Recognition of 3-dehydroquinate dehydratase by a minibinder

A site made of a strand and its neighboring helices poses a mixed chemical problem. Backbone groups need hydrogen-bond partners, nonpolar side chains need cover, and charged groups need compensation for the water they lose. Here the site belongs to 3-dehydroquinate dehydratase, and its partner is a 63-residue minibinder. Every structure and every effect on binding described here comes from computation, not experiment.

Target sequence: MPRSLANAPIMILNGPNLNLLGQRQPEIYGSDTLADVEALCVKAAAAHGGTVDFRQSNHEGELVDWIHEARLNHCGIVINPAAYSHTSVAILDALNTCDGLPVVEVHISNIHQREPFRHHSYVSQRADGVVAGCGVQGYVFGVERIAALAGAGSARA

Starting binder: RRPADERRRVLVVVRDDAGAARALRAAVGTGEIFRIFNVGEDASLAHVDRLQDDLRRQGIEPL

Predicted complex (target, then binder):
């Protein structure tokens, strides 16, 4: 039952407070909104013949449930877990149930320039890639990495 | 680090989005786990060294 970009969407998950992107601290996060990020992801996926399923939640359990949905129905996950990167074993464990599913972790800022508690991510222990410090473009890089791992040339994924 | 996770974790520190794109292209088709950190064109050598040291302590070697 291999899913590919041609037959299943990329799940793009956004953790807490990312619904406020574009409203605060533009010197750190820029002026793009989450809707702007979604549009970038749609365009990037379409360039590879694919689609996206783009979601945001402040609730840890909801992100877990969506990871379970992706496990069955999507070709890969791009996830910006926000604060849950640094605290959530629950999200790590959910991602670990997704055997063979490509996962790319994204951070808008360079988290290593910030507080020490941001330097470690549980999610990174499962992620097939991490992109940090590239602003909202990091999501596009994440989509491109998923396309490479799950695309026609990687149908075995 | 569990024995079943044998994929190498490779750190790529870049200074701009073009560098990140090149790093991503280099990752295509590999089994490696890529971590791409864009520190910006103006990042000091001290910041780059500290980032690399922090990640090395986590078992992630720079290229």
């Amino acid at each position: 039952m291999p899913r590919s970009l041609a037959n299943a969407p990329i799940m793009i998950l956004n953790g807490p407070n990312l619904n406020l992107l574009g409203q605060r601290q533009p010197e750190i996060y820029g002026s793009d909104t989450l809707a702007d990020v979604e549009a970038l992801c749609v365009k990037a996926a379409a360039a590879h013949g694919g689609t996206v399923d783009f979601r945001q939640s402040n609730h840890e359990g909801e992100l877990v449930d969506w990871i379970h949905e992706a496990r069955l129905n999507h070709c890969g996950i791009v996830i910006n877990p926000a604060a849950y990167s640094h605290t959530s074993v629950a999200i790590l464990d959910a991602l670990n149930t997704c055997d063979g599913l490509p996962v790319v972790e994204v951070h808008i800022s360079n988290i290593h320039q910030r507080e020490p508690f941001r330097h470690h991510s549980y999610v990174s222990q499962r992620a097939d890639g991490v992109v940090a410090g590239c602003g909202v473009q990091g999501y596009v890089f994440g989509v491109e990495r998923i396309a490479a791992l799950a695309g026609a040339g990687s149908a075995r994924a | 680090r569990r024995p079943a996770d044998e994929r190498r974790r490779v750190l790529v520190v870049v200074r701009d989005d073009a560098g990140a794109a090149r790093a991503l292209r280099a990752a295509v088709g590999t089994g490696e786990i890529f971590r791409i950190f864009n520190v910006g064109e103006d990042a000091s050598l001290a910041h780059v060294d500290r980032l690399q040291d922090d990640l090395r302590r986590q078992g992630i070697e720079p290229l």

All target residues named below are numbered above 100, and lower numbers belong to the binder. At the start, the binder's second strand pairs with the target through backbone hydrogen bonds from Phe34, Ile36 and Asn38 to Val130 and Ala132. Its first helix lies against the target helix bearing Phe141 and Arg145, and its second helix meets His112. Each round mutates the parent, the best design so far, which is replaced only by a variant that ranks better.

Round 1 tests p.Glu32Ala, which according to the prediction makes the binder worse at holding the target. Glu32 sits in a binder loop and only grazes the target's Asp128 and Arg145, yet the alanine variant cannot be placed reliably. An acid near Arg145 may help, but such slight contacts do not explain the loss.

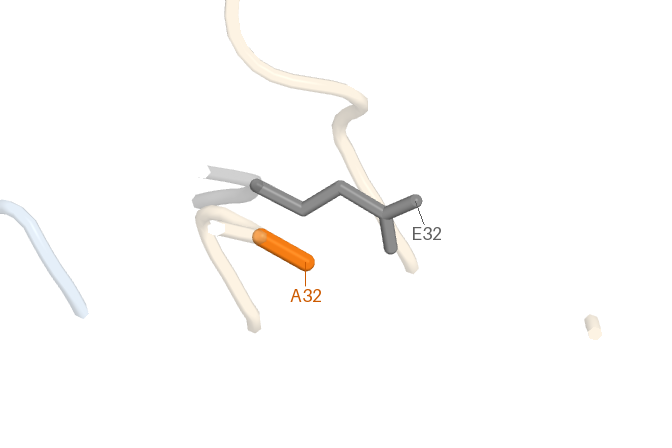
The p.Glu32Ala site, with the old side chain gray and the new one orange; target residues, blue in close-ups, are too distant to be drawn here. Here and below, any dashes link polar atoms that lie close in one sampled model; the text follows the consensus of the predictions, so the two can differ.

In round 2, p.Thr30Glu/p.Phe34Leu/p.Arg35Phe likely disfavors complex formation. In the parent, loop residue Thr30 brushes Arg145, Phe34 pairs with Val130, and Arg35 rests on Val130 while hydrogen bonding to the Ser124 backbone. The variant has no dependable binding geometry. A phenylalanine side chain cannot donate that hydrogen bond, although any of the mutations could be responsible.

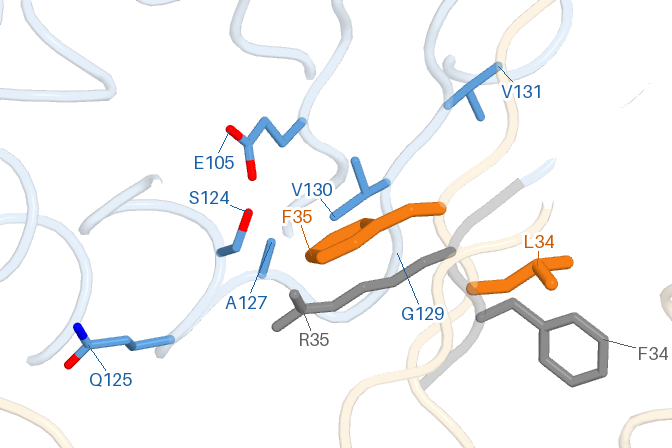
The p.Phe34Leu/p.Arg35Phe mutations laid onto the parent's pose, near target Ser124, Gly129, Val130 and Val131.

Round 3 gives the p.Asp5His/p.Arg7Tyr/p.Leu24Phe variant, whose predicted affinity decreases. Asp5 has no lasting target contact, but nearby Arg7 forms a salt bridge with Asp128, and Leu24 in the first helix lies against Phe141, Glu144 and Arg145. No convincing complex emerges. Losing the charge and crowding the helix contact are both plausible causes.

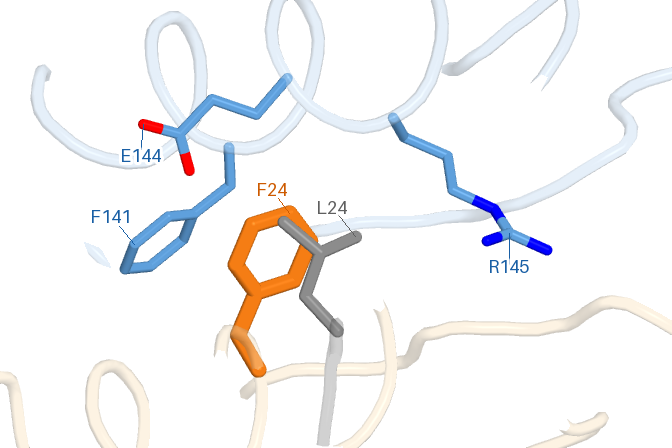
The p.Leu24Phe mutation beside target Phe141, Glu144 and Arg145.

In round 4, computed affinity after p.Leu24Asp/p.Ala27Asp/p.Leu51Asn is reduced. The parent's Leu24 and Leu51 cover Phe141 and His112 respectively, and the Ala27 backbone hydrogen bonds to Arg145. The variant's placement is uncertain. Its polar side chains would presumably be costly to bury where the leucines sit, though the effects cannot be separated.

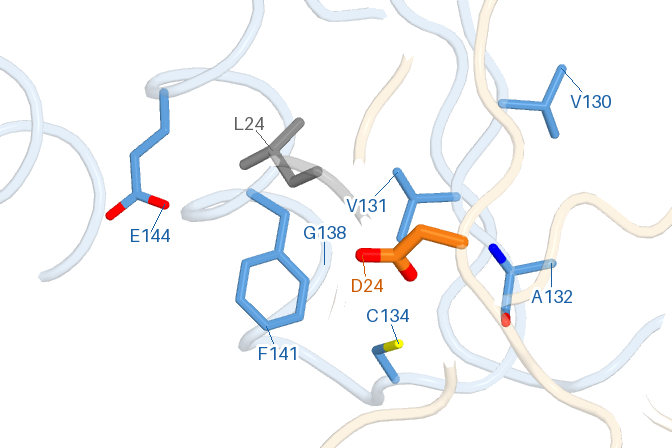
The p.Leu24Asp mutation laid onto the parent's pose, with target residues including Val131, Phe141 and Glu144.

Round 5 tests p.Phe37Ile, which is predicted to make the binder far better at holding the target. Phenylalanine at this strand position touches His112 and Ala132, whereas isoleucine keeps only His112. Elsewhere, binder His47 now meets His112, and Arg9 hydrogen bonds to the Ser124 and Gln125 backbone as Arg35 releases Ser124. A smaller, beta-branched residue suits a strand and may let its neighbors settle closer. This variant becomes the parent.

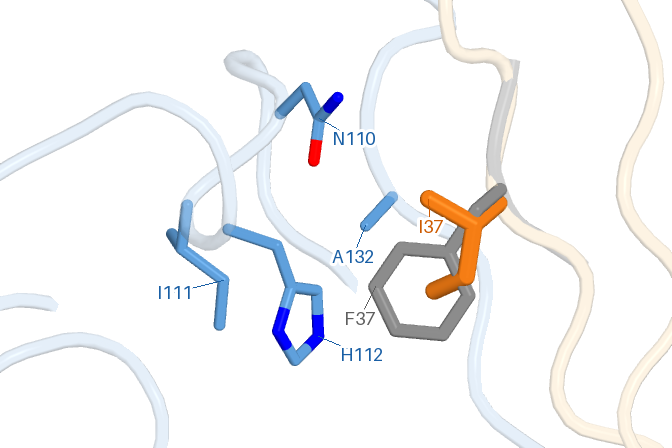
The p.Phe37Ile mutation among target Asn110, Ile111, His112 and Ala132.

In round 6, p.Glu32Asp likely leaves complex formation about as it was. Glutamate skims Arg145, and aspartate skims both Arg145 and Asp128. Shortening a peripheral side chain while keeping its charge seems to matter little, and the parent retains Glu32.

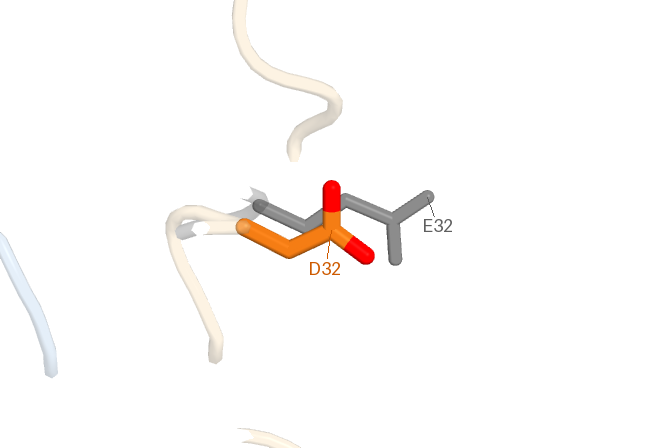
The p.Glu32Asp mutation, with no target residue near enough to draw.

The p.Ala21Ser/p.Leu24Val/p.Gln58Leu variant of round 7 has sharply decreased modelled affinity. Ala21 and Leu24 both cover Phe141 in the parent, while Gln58 in the second helix scarcely reaches His119 and His120. No trustworthy arrangement is found for the variant. Serine and valine favor helices less than the residues they replace, so a weakened first helix is one possible reading.

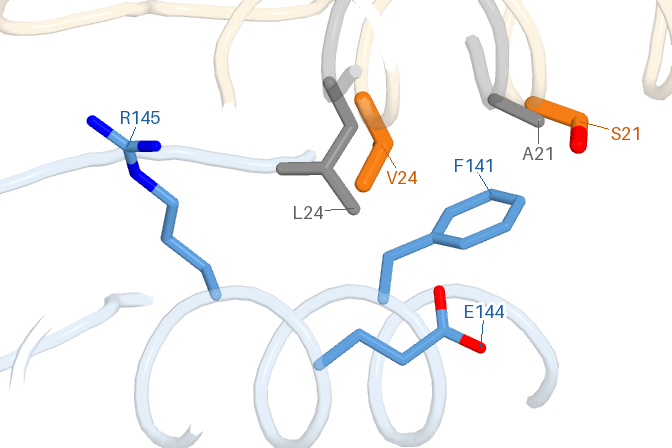
The p.Ala21Ser/p.Leu24Val mutations facing target Phe141, Glu144 and Arg145.

In round 8, expected affinity after p.Leu24Gln/p.Val28Gln/p.Asn38Met is greatly reduced. The parent's Leu24 contacts Phe141 and Arg145, Val28 lies loosely by Arg145 and Ala148, and Asn38 pairs with Ala132 and hydrogen bonds to the Gly133 backbone. The variant's binding mode is unresolved. It makes a nonpolar helix face polar and removes the amide at 38, and either could hurt.

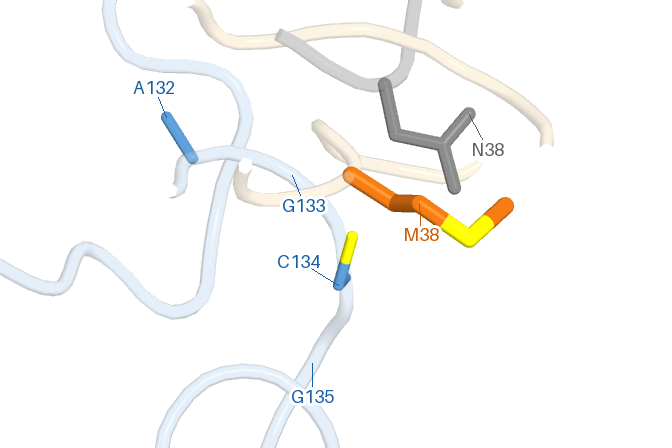
The p.Asn38Met mutation laid onto the parent's pose, beside target Ala132, Gly133, Cys134 and Gly135.

Round 9 tests p.Asp17Met, which by the prediction makes the binder about equally good at holding the target. Asp17 in the first helix hardly reaches Cys134, Gln137 and Phe141, whereas methionine lies against them all. However, Arg9 loses its bond to Ser124 and Asn38 leaves Cys134, perhaps offsetting the gain. The parent is unchanged.

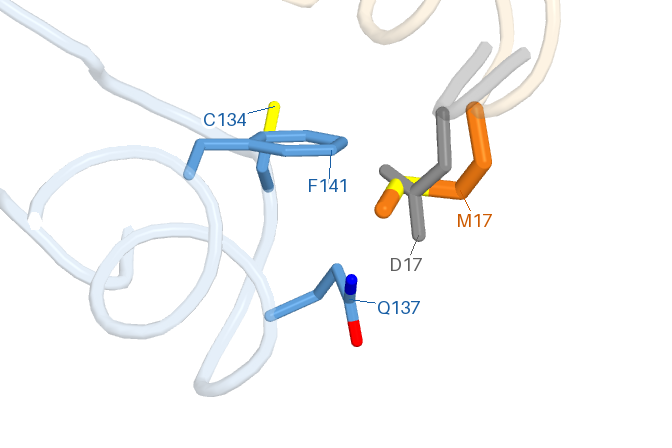
The p.Asp17Met mutation beside target Cys134, Gln137 and Phe141.

In round 10, p.Arg2Asn/p.Asp17Phe/p.Phe34Asn likely disfavors complex formation strongly. It removes the Arg2 charge that pairs with Asp128, puts a bulky ring near Phe141, and replaces Phe34, which pairs with Val130, with a poor strand former. The variant cannot be positioned with confidence, so the share of each mutation is unknown.

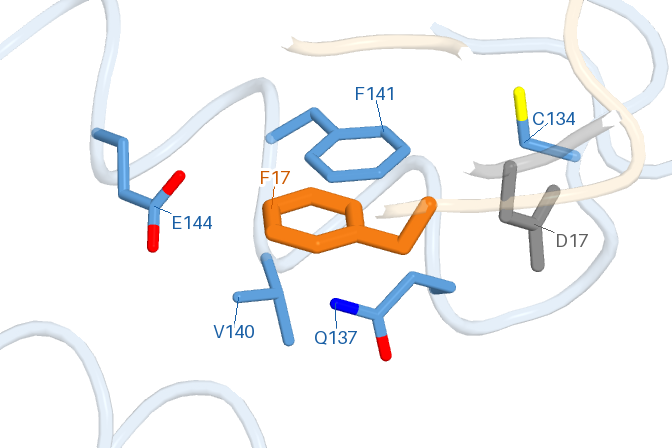
The p.Asp17Phe mutation laid onto the parent's pose, with target residues including Cys134, Gln137 and Phe141.

Round 11 gives the p.Ala4Arg/p.Asp17Met/p.Glu32Asp variant, whose predicted affinity increases. Where Ala4 only grazes Asp128, arginine forms a salt bridge and hydrogen bonds to the backbone of Gln125, Arg126 and Ala127, despite the like charge of Arg126. Met17 again covers Cys134, Gln137 and Phe141, and the backbones of Val28, Thr30 and Asp32 engage Arg145. Arg9 loses its hydrogen bonds, and Ala21 leaves Phe141. Since the other two mutations are neutral alone, Arg4 is the probable contributor, though it may depend on them. All three are carried forward.

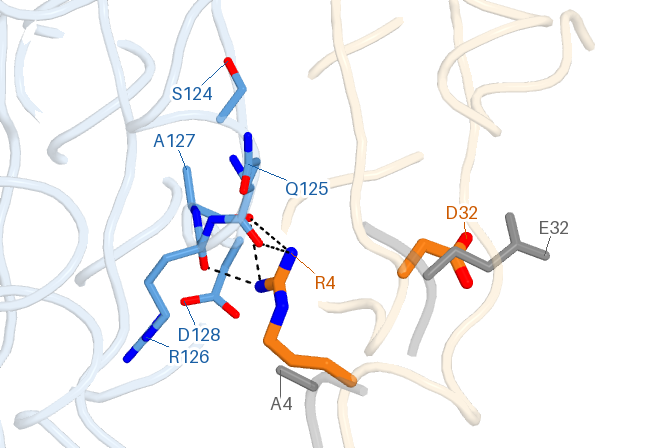
The p.Ala4Arg/p.Glu32Asp mutations, with target residues Ser124 through Asp128.

In round 12, computed affinity after p.Gly29Arg/p.Gly31Asp/p.Leu55Ala is greatly improved. Arg29 has no lasting contact where glycine brushes Arg145 and Ala148, Asp31 only just reaches Arg145, and Ala55 gives up the leucine's contact with His112. Elsewhere, Arg1 meets Leu149 and Val28 meets Ala148, while Arg4 and Val28 lose some hydrogen bonding. These contacts do not explain so large a gain, although replacing glycines might stiffen the connection between helix and strand. The variant becomes the parent.

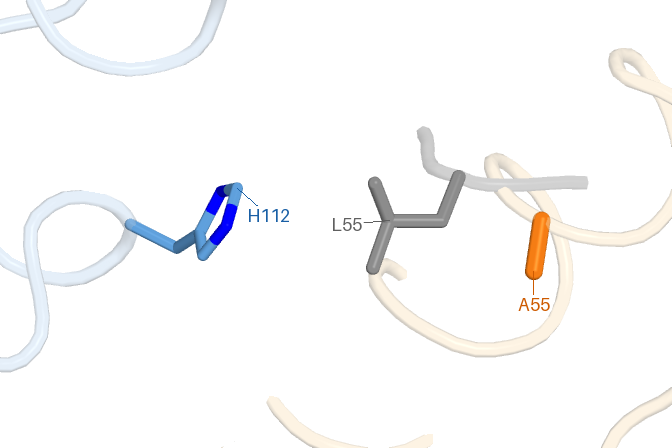
The p.Leu55Ala mutation near target His112.

Round 13 tests p.Ile37Glu/p.Asn38Arg/p.Leu51Phe, which according to the prediction makes the binder far worse at holding the target. Ile37 and Leu51 both lean on His112 in the parent, and Asn38 bonds to Ala132 and Gly133. No reliable complex is obtained. New charges on the pairing strand and extra bulk beside His112 may be more than this region accommodates.

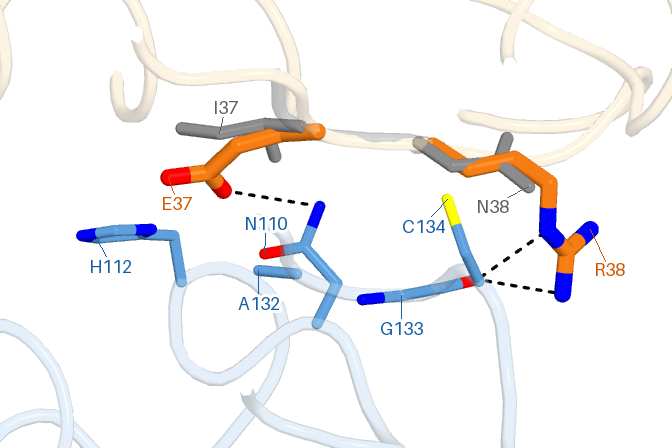
The p.Ile37Glu/p.Asn38Arg mutations among target Asn110, His112, Ala132, Gly133 and Cys134.

In round 14, p.Ala20Val likely disfavors complex formation by a wide margin. Alanine in the first helix touches Phe141, and valine reaches Cys134 as well. Binder Arg50 gains a bond to the His112 backbone, but Val28 leaves Arg145 and Phe34 loses the backbone pairing with Asp128 that it has in the parent. The branched side chain may act as a wedge, adding local contact while disturbing the wider fit.

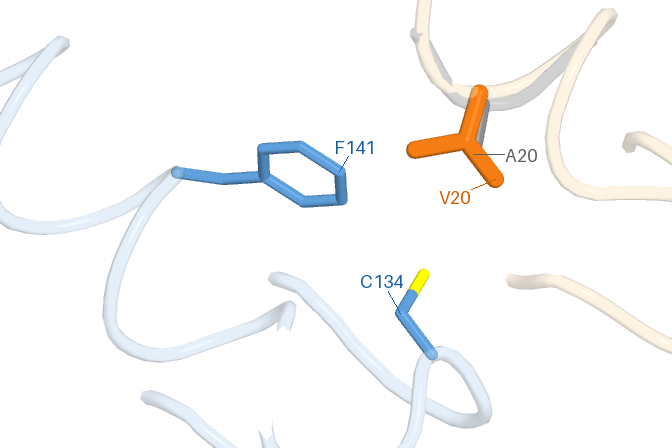
The p.Ala20Val mutation beside target Cys134 and Phe141.

The p.Val28Asp/p.Asp32Tyr/p.Asn38Phe variant of round 15 has much lower modelled affinity. Asp28 trades packing against Arg145 for a salt bridge, and Tyr32 keeps the backbone bond to that residue. Phe38 still pairs with Ala132 and adds Cys134, but lacks the hydrogen bond to Gly133. Arg4 regains backbone bonds, while Phe34 parts from Asp128 and Gly129. The new polar contacts apparently do not repay the losses along the strand.

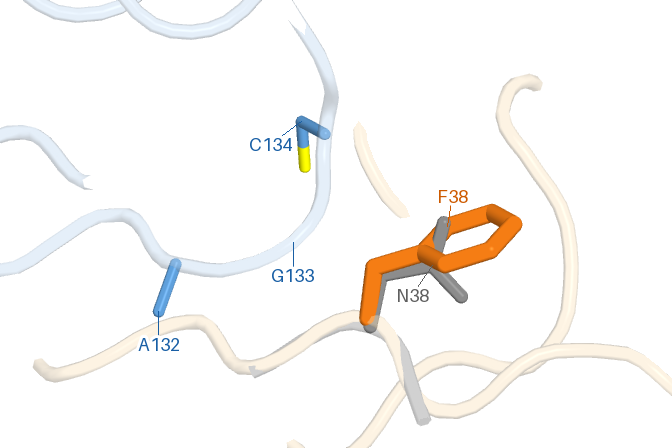
The p.Asn38Phe mutation beside target Ala132, Gly133 and Cys134.

In round 16, predicted affinity after p.Leu51Glu is greatly reduced. Glutamate still lies against His112, but its helix neighbor His47 loses both that residue and its hydrogen bond to Asn110. Arg4 gains bonds to Gln125 and Ala127 without rescuing the design. Partly burying a carboxylate in place of leucine probably costs hydration and unsettles the group around His112.

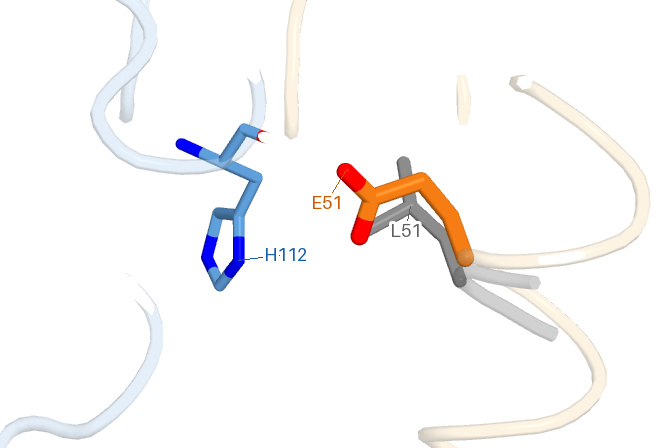
The p.Leu51Glu mutation beside target His112.

Round 17 tests p.Arg4Glu/p.Leu24Val/p.Ala27Ser, which is predicted to make the binder worse at holding the target. Glu4 keeps none of the arginine's contacts with Arg126 and Asp128, and Val24 retains Phe141 but not Glu144. Ser27 preserves the backbone bond to Arg145 and adds packing there. Binder Arg1, Val28 and Phe34 also lose contacts. Repulsion from Asp128 and a shorter side chain at 24 may both contribute.

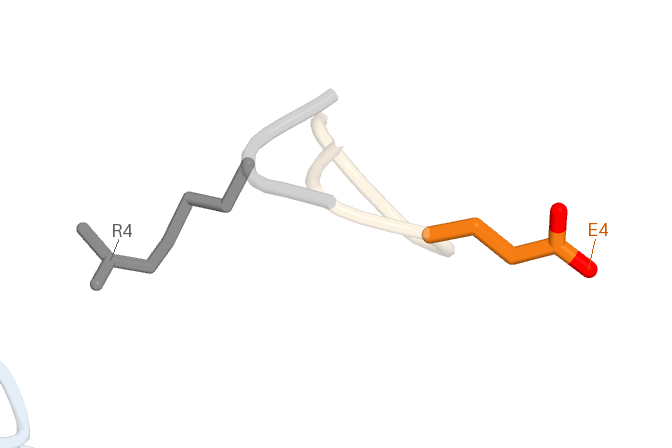
The p.Arg4Glu mutation with the parent laid onto the variant's pose, and no target residue near enough to draw.

In round 18, p.Ile37Glu likely disfavors complex formation. Glutamate keeps the isoleucine's contact with His112 and adds a hydrogen bond to it, while Arg4 and Asn38 gain bonds to Ala127 and Asn110 respectively. Yet His47 again loses Asn110 and His112. Taken with round 5, this suggests that compact nonpolar packing suits position 37 better than a large ring or an acid.

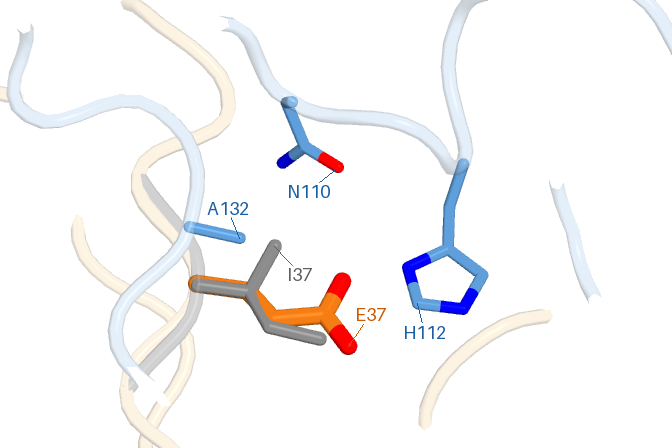
The p.Ile37Glu mutation among target Asn110, His112 and Ala132.

The best design overall is the parent established in round 12, p.Ala4Arg/p.Asp17Met/p.Gly29Arg/p.Gly31Asp/p.Glu32Asp/p.Phe37Ile/p.Leu55Ala. It is predicted to bind far better than the start, and its interface is modelled with confidence.

Final binder: RRPRDERRRVLVVVRDMAGAARALRAAVRTDDIFRIINVGEDASLAHVDRLQDDARRQGIEPL

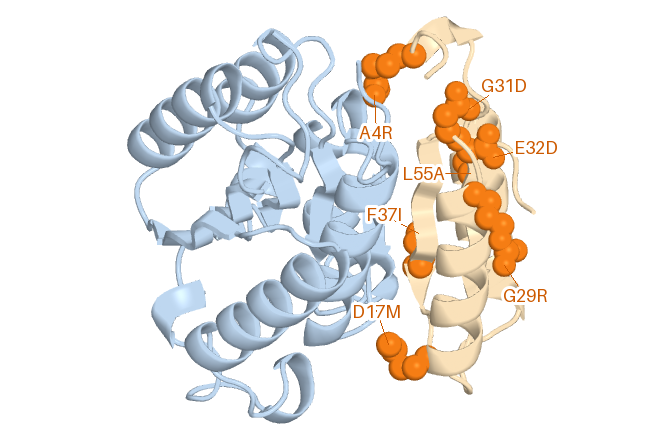
The whole final complex, with the target pale blue, the binder pale orange and side chains that differ from the start shown as orange spheres.

Against this target, the predictions favor a binder strand whose positions 34, 36 and 38 pair with the backbone of Asp128, Val130 and Ala132, with Asn38 also bonding to Gly133. Around the target's His112, they favor isoleucine at 37 and leucine at 51, with His47 reaching Asn110, whereas the best design does without leucine at 55. Against Phe141, they favor a small alanine at 20, accompanied by nonpolar Leu24 and Val28 along the helix. At the margins, the favored design offers Arg4 and Arg7 to Asp128, and the backbone at 27, 30 and 32 to Arg145, with either acid at 32 preferred to alanine.

The clearest things the predictions disfavor are valine at 20, glutamate at 37 or 51, and phenylalanine at 37. Every replacement of Leu24, Val28, Phe34 or Asn38 also fares worse, but always alongside other mutations, so that advice is less certain. An added contact is not enough by itself: the predictions favor designs that also keep the strand pairing and the packing around His112 intact.